How does a small helical protein settle onto a surface where positive and negative charges sit side by side? This site on bacterial guanylate kinase mixes arginines and glutamates with several tyrosines, so a binder has to make up for the water it strips from polar groups while fitting around aromatic rings.

The target sequence: MPERGLLLVVSGPSGAGKGTVIEELFRRRAGLFYSISATTRAPRPGEVDGEQYYFLSKEEFEQEIAQDNMLEYARYCENYYGSPRGPVEDKRAQGLDVILEIEVQGAMKVRHNCADATLVFIMPPSIEELAKRLRGRGTESEDVVRRRLETSKAEIQTASAYDYIVLNDEVERAARDVDCIITAEKLRSQRYTGGFLA

The starting minibinder, 86 residues long: MQELIEAIQALLREVPVGFAGRLYEALDYARERQAAGTPATGAQVRQMEKHRVRVYASLLGLPSPRIQRLLRRLGELAEDWIEEQQ

Predicted complex (target, then binder):
Amino acid sequence: MPERGLLLVVSGPSGAGKGTVIEELFRRRAGLFYSISATTRAPRPGEVDGEQYYFLSKEEFEQEIAQDNMLEYARYCENYYGSPRGPVEDKRAQGLDVILEIEVQGAMKVRHNCADATLVFIMPPSIEELAKRLRGRGTESEDVVRRRLETSKAEIQTASAYDYIVLNDEVERAARDVDCIITAEKLRSQRYTGGFLA
Amino acid sequence: MQELIEAIQALLREVPVGFAGRLYEALDYARERQAAGTPATGAQVRQMEKHRVRVYASLLGLPSPRIQRLLRRLGELAEDWIEEQQ
């Protein structure tokens, strides 16, 4: 049987570029699976269960919540959205490393609900560089830029709760760091199955 | 799209700084879609839905009736835009 894959939770503040780092990671490393969310909204034309979302009834979703089968979830008006434990574990059992891109609050819920999840925080290169990016657009007042920077500072305060911090100074270098984390996590002694430690 | 951007900006004026991150992500995405001027692909529509859900999740627990009203309006405008891409 294949070795059970990792669950890698990726967060980062607005403007850190975590999406582009994840895209680059997928180009560099085979055996990754981007997590598919569950929702109670009806499929739109052309959507297929298990492709864009896992489509559940509201009752089914609430049963999953009651059974602790949602790693994290949120209710939006009349619909739920969440990260279902079952499908994540199915992909891990197939040997795929599951990437779950979520915000800090969701990541903390996953930490609580899945003790062996690996939490990675994508850090912007500096507050100064983030400021340059915001000002370079030319669309925002200095008041707005300052408030956005304060927001990013507040988000960054939570980075110490993560297992790893990856600096996104260059997308390719940051993706190599995440790739290294995946490799290193698979080498943890707790995962060793060789006969010497029986 | 302009109404959606304005709704995000209205919320940004009301929320505490620690709760604004998802709103800024949504704002940047909405502006990108507006500047593109072309119909969104299926993947781009799903990205807007992701932003809507994450904004709602981050703000749902705030006890301000004004924030909750603005959040509902933002959700309705985002849904309208998503429906228009069908």

Every structure and binding effect here is inferred by computation, not observed in an experiment. Each mutant is built on the best design so far, the incumbent, and compared with it.

R22Q changes an arginine in binder helix 2 that rests against target Glu103. The calculation favors the mutant, which becomes the incumbent. Glutamine keeps that contact, while binder Arg46 gains a salt bridge to target Glu47 and binder Glu79 loses one to target Arg44. The local contacts do not explain the gain.

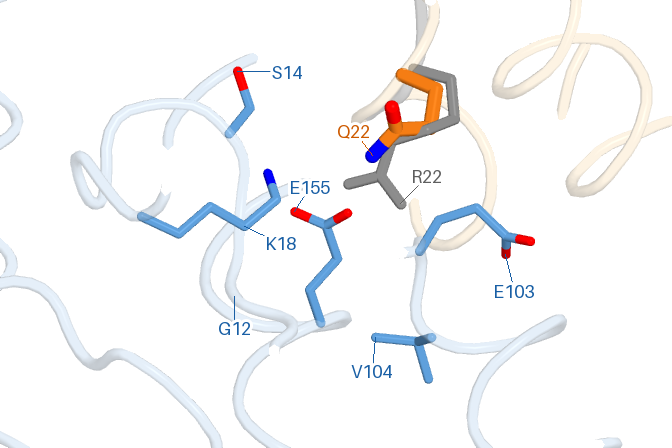
R22Q, with the old side chain in gray, the new one in orange, and target residues including Ser14, Lys18 and Glu103 in blue. In every panel, a dashed line is a polar contact in that particular model; some don't hold up in repeat predictions, and the text doesn't count them.

D28N neutralizes a helix 2 aspartate that forms salt bridges with target Arg137 and Arg148, close to the like charge of target Glu140. It comes out behind in the prediction. No reliable pose emerges, but since asparagine is similar in size, the lost charge is the likely cause.

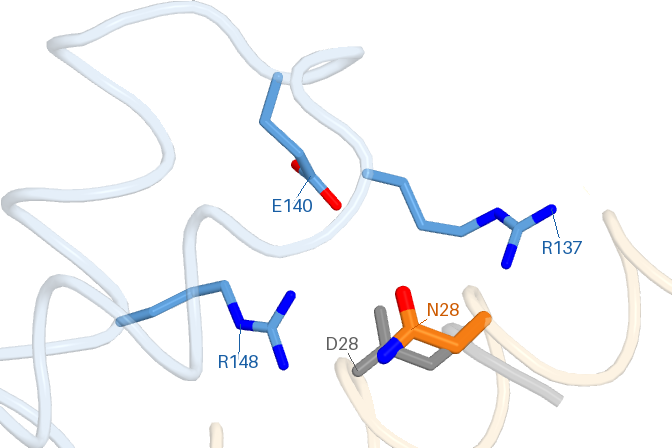
D28N beside target Arg137, Glu140 and Arg148.

D28W replaces the same arginine-paired aspartate with tryptophan. This is predicted to be very harmful, and the binder's placement becomes uncertain. Bulk may compound the loss of charge.

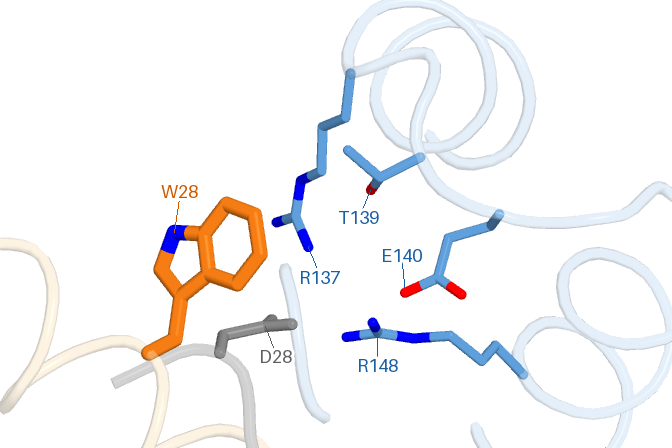
D28W laid onto the incumbent's pose, near target Arg137, Thr139, Glu140 and Arg148.

E76H alters a helix 4 glutamate with no lasting target contact. The prediction is about level, so the incumbent stays. Histidine also finds no steady partner, and contacts gained elsewhere, including a restored bridge from binder Glu79 to target Arg44, bring no net benefit.

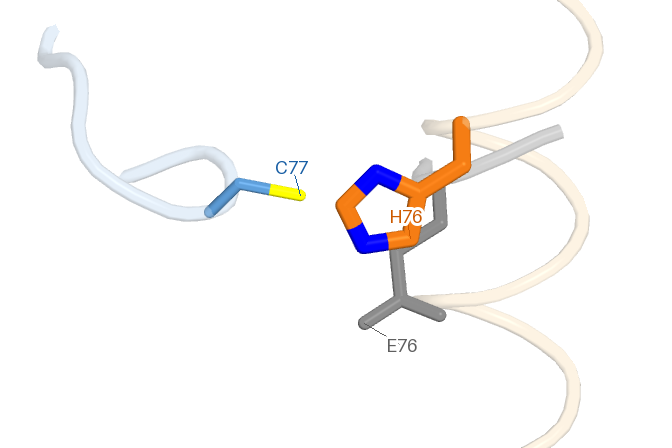
E76H, shown with target Cys77.

In helix 3, R54L replaces an arginine that only grazes target Glu101 and Glu103. The substitution is predicted to be harmless but is not kept. Leucine just reaches Glu103, suggesting that neither side chain contributes much in this design.

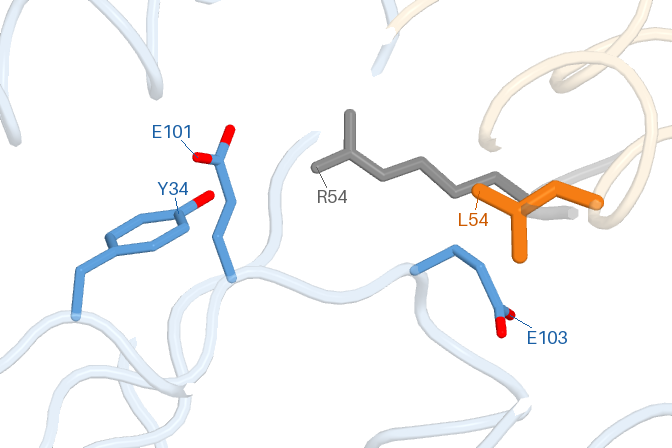
R54L near target Tyr34, Glu101 and Glu103.

D28H puts histidine in place of the aspartate bridging target Arg137 and Arg148. The calculation strongly disfavors it and yields no trustworthy pose. A mostly neutral ring presumably cannot stand in for a carboxylate between arginines.

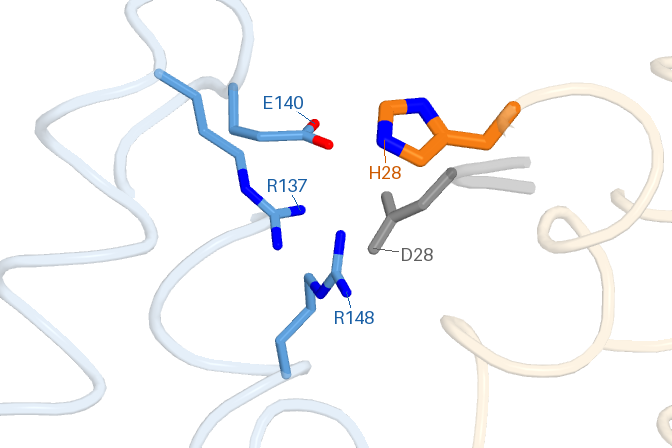
D28H laid onto the incumbent's pose, with target Arg137, Glu140 and Arg148.

E76L makes the unpartnered helix 4 glutamate hydrophobic. By the model, this mutant is less likely to bind, and its position on the target is unresolved. Since histidine is tolerated, the position may prefer a polar residue, though no contact accounts for that.

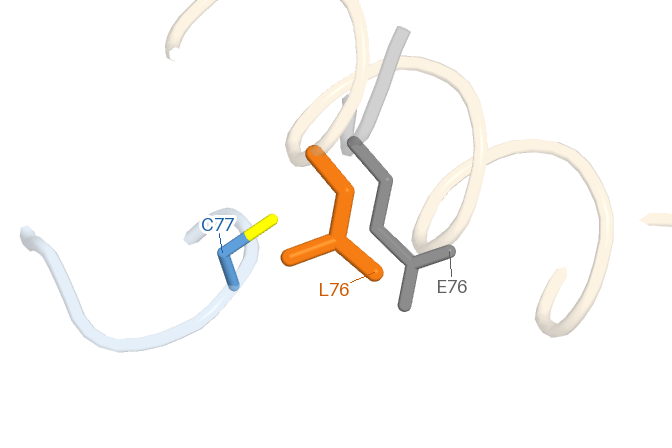
E76L, shown with target Cys77.

A20Q+A78L enlarges binder Ala20, which lies against target Thr151, and binder Ala78, which brushes target Tyr76. The pair roughly ties in the prediction and is set aside. Gln20 still meets Thr151, Leu78 has no steady contact, and binder Tyr56 gains packing against target Arg75. The added bulk seems to find little to grip.

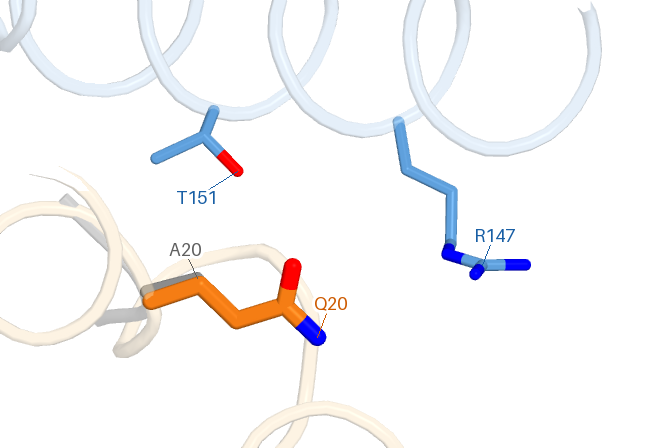
A20Q near target Arg147 and Thr151.

R46K swaps one positive residue for another in helix 3, where the arginine pairs with target Glu47 and leans on target Gln52 and Tyr53. It is predicted to be harmful. Lysine touches Gln52 and hydrogen-bonds to its backbone but loses the other partners, and gains elsewhere do not compensate. Arginine's longer reach and flat tip probably suit this loop better.

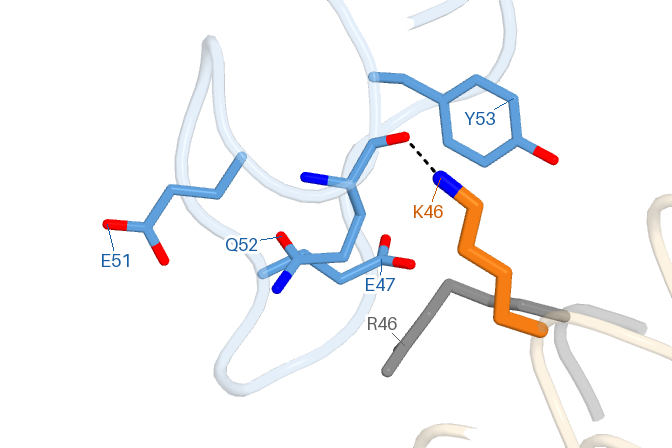
R46K among target Glu47, Glu51, Gln52 and Tyr53.

G75L adds a side chain where helix 4 skims target Tyr76 and Cys77. The mutant comes out far behind in the prediction, without a dependable pose. Glycine may permit a close approach that leucine blocks.

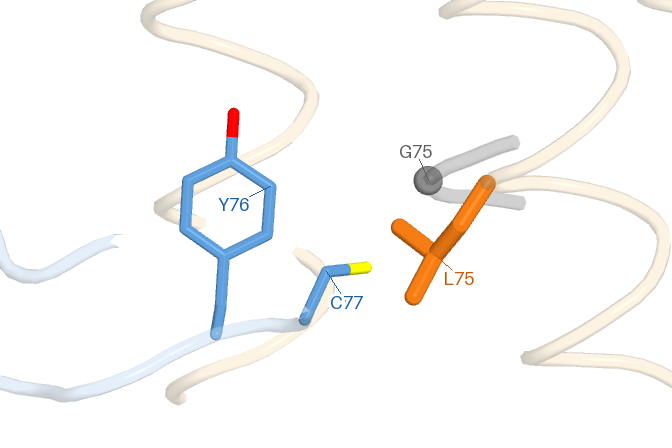
G75L beside target Tyr76 and Cys77.

G18E+R52F changes a helix 2 glycine in faint contact with target Ala154, and a helix 3 arginine that lies against and hydrogen-bonds to target Tyr76. The calculation strongly favors the pair, and both substitutions enter the incumbent. Glu18 still scarcely reaches Ala154, Phe52 packs against Tyr76, and binder Tyr56 picks up target Arg75. Phenylalanine plausibly suits the tyrosine ring while removing a positive charge near target Arg44, and glutamate may steady the helix better than glycine. Neither is tested alone, so the credit cannot be divided.

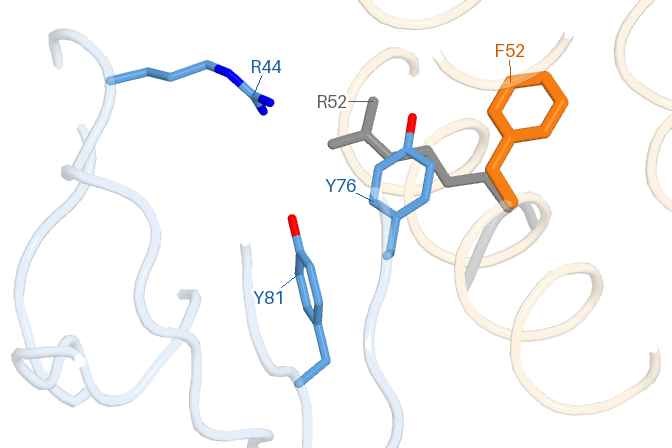
R52F with target Arg44, Tyr76 and Tyr81.

E49L removes a helix 3 glutamate that forms salt bridges with target Arg41 and Arg44 and hydrogen bonds with target Tyr53 and Tyr81. The model finds this mutant much less likely to bind. Leucine nestles against target Arg41, Tyr76 and Tyr81 but makes none of those polar bonds. Packing apparently cannot replace them, even with new backbone hydrogen bonds from binder Ile82 and Gln85 to target Arg44.

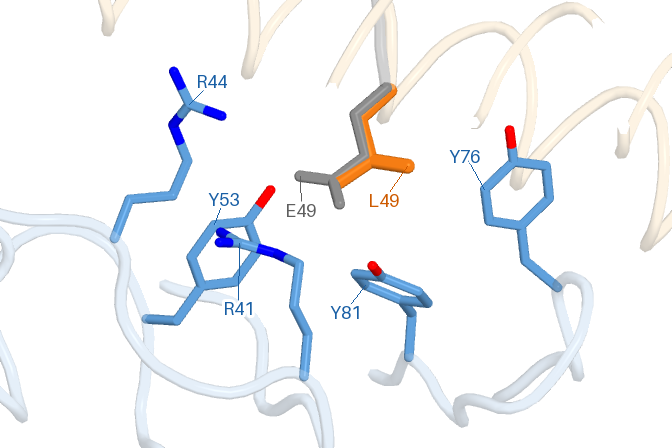
E49L among target Arg41, Arg44, Tyr53, Tyr76 and Tyr81.

A78H gives a ring to the helix 4 alanine at the edge of target Tyr76. The prediction hardly moves, and alanine stays. Histidine contacts and hydrogen-bonds to Tyr76, but binder Glu79 loses its own bond to that tyrosine and binder Tyr56 leaves target Arg75, which looks like an even trade.

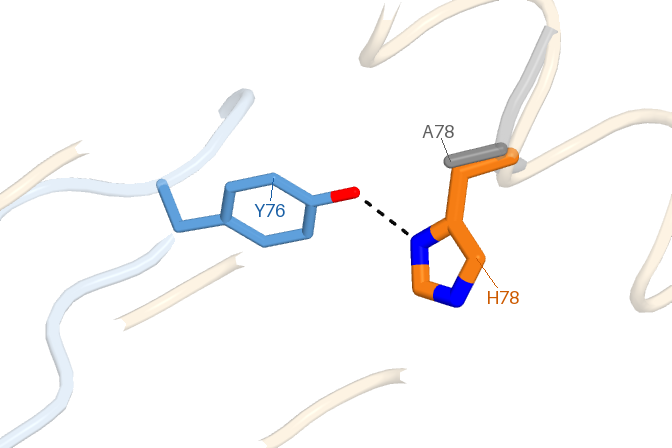
A78H beside target Tyr76.

D28W is now made in the incumbent carrying Glu18 and Phe52, where the aspartate still pairs with target Arg137 and Arg148. The calculation disfavors it. Tryptophan lies against Arg137 without the salt bridges, and binder Glu25 trades its bridge to target Lys18 for a hydrogen bond to target Ser14. The penalty is milder than before, perhaps because the rest of the interface now holds the pose.

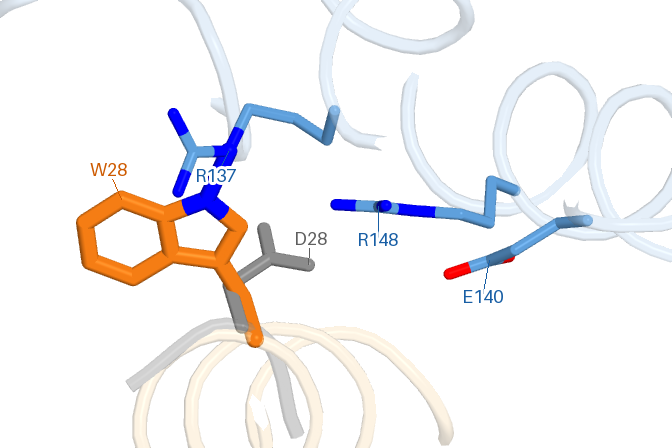
D28W with target Arg137, Glu140 and Arg148.

S58V replaces a helix 3 serine that only just meets target Glu103 and Gln105. It is predicted to be helpful and is carried forward. Valine fits against both residues, probably filling space that serine leaves open. Elsewhere, binder Glu18 gains a backbone hydrogen bond to target Gln105, and binder Arg54 exchanges its bond to the backbone of target Glu101 for a salt bridge with target Glu72. Binder Glu25 again switches from target Lys18 to Ser14.

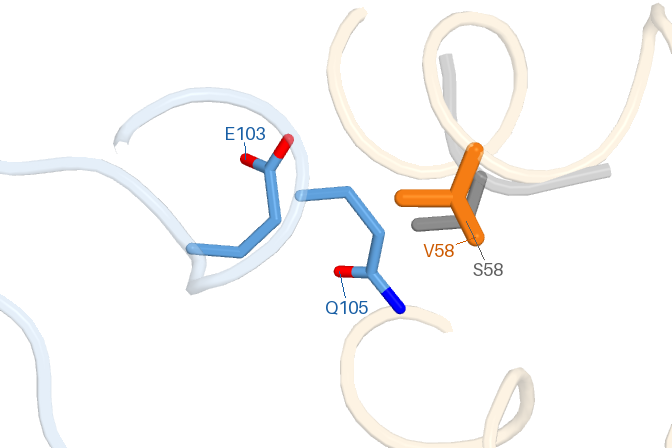
S58V next to target Glu103 and Gln105.

A20G deletes the helix 2 methyl group that sits on target Thr151. The calculation is indifferent, and the incumbent stands. Glycine keeps only a trace of that contact, and the bond from binder Glu18 to target Gln105 disappears, so neither seems essential.

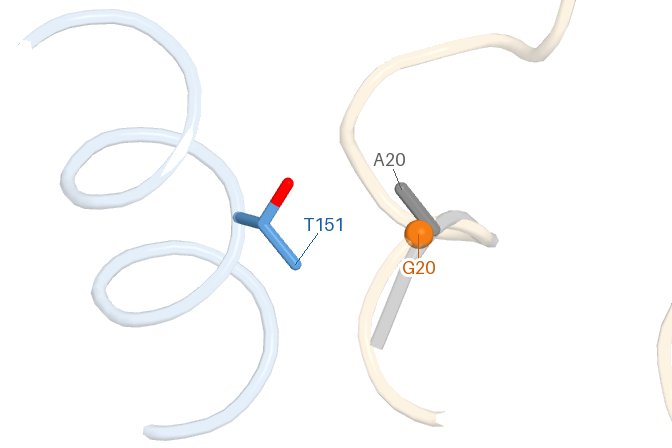
A20G beside target Thr151.

Y56W enlarges the helix 3 ring lying against target Arg75 and Tyr76. It is predicted to be harmless, with no gain to carry forward. Tryptophan covers the same residues, while binder Lys50 loses a hydrogen bond to target Tyr34 and binder Glu79 loses its packing against target Tyr76. Either aromatic side chain appears to serve.

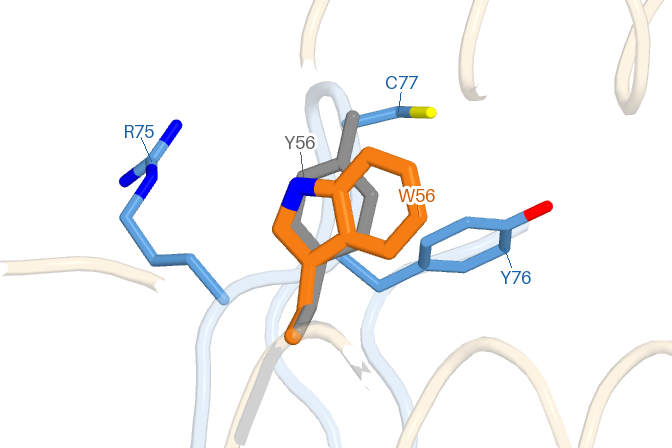
Y56W with target Arg75, Tyr76 and Cys77.

The best design overall is G18E+R22Q+R52F+S58V, which comes out far ahead of the start in the prediction and has a confidently modelled interface.

Its sequence: MQELIEAIQALLREVPVEFAGQLYEALDYARERQAAGTPATGAQVRQMEKHFVRVYAVLLGLPSPRIQRLLRRLGELAEDWIEEQQ

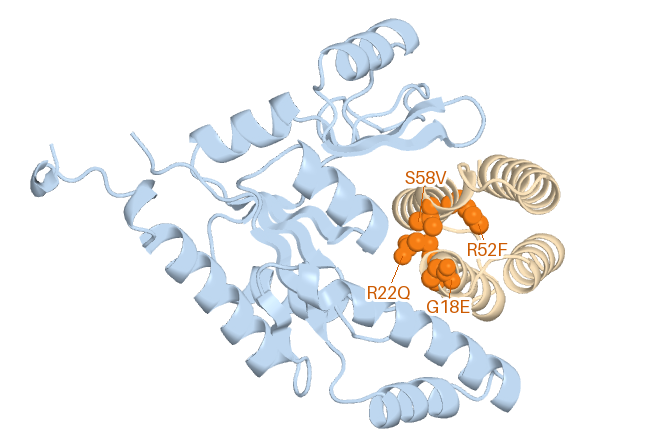
The final complex, with the target in pale blue, the binder in pale orange, and side chains that differ from the start as orange spheres.

Against this target, the predictions favor a binder anchored by carboxylates: Asp28 facing target Arg137 and Arg148, and Glu49 engaging target Arg41, Arg44, Tyr53 and Tyr81. At binder position 46, beside target Glu47, they prefer arginine to lysine, so shape seems to count along with charge.

Around these anchors, they favor aromatic rings at binder positions 52 and 56 against target Tyr76, although the evidence for Phe52 is shared with Glu18. Near target Glu103, they prefer glutamine to arginine at binder position 22 and valine to serine at 58. Binder positions 20, 54 and 78 tolerate the substitutions tried without improving. The changes to avoid, by the model, are removing the charge from either acidic anchor, crowding binder Gly75 with a large side chain, and putting leucine at binder position 76.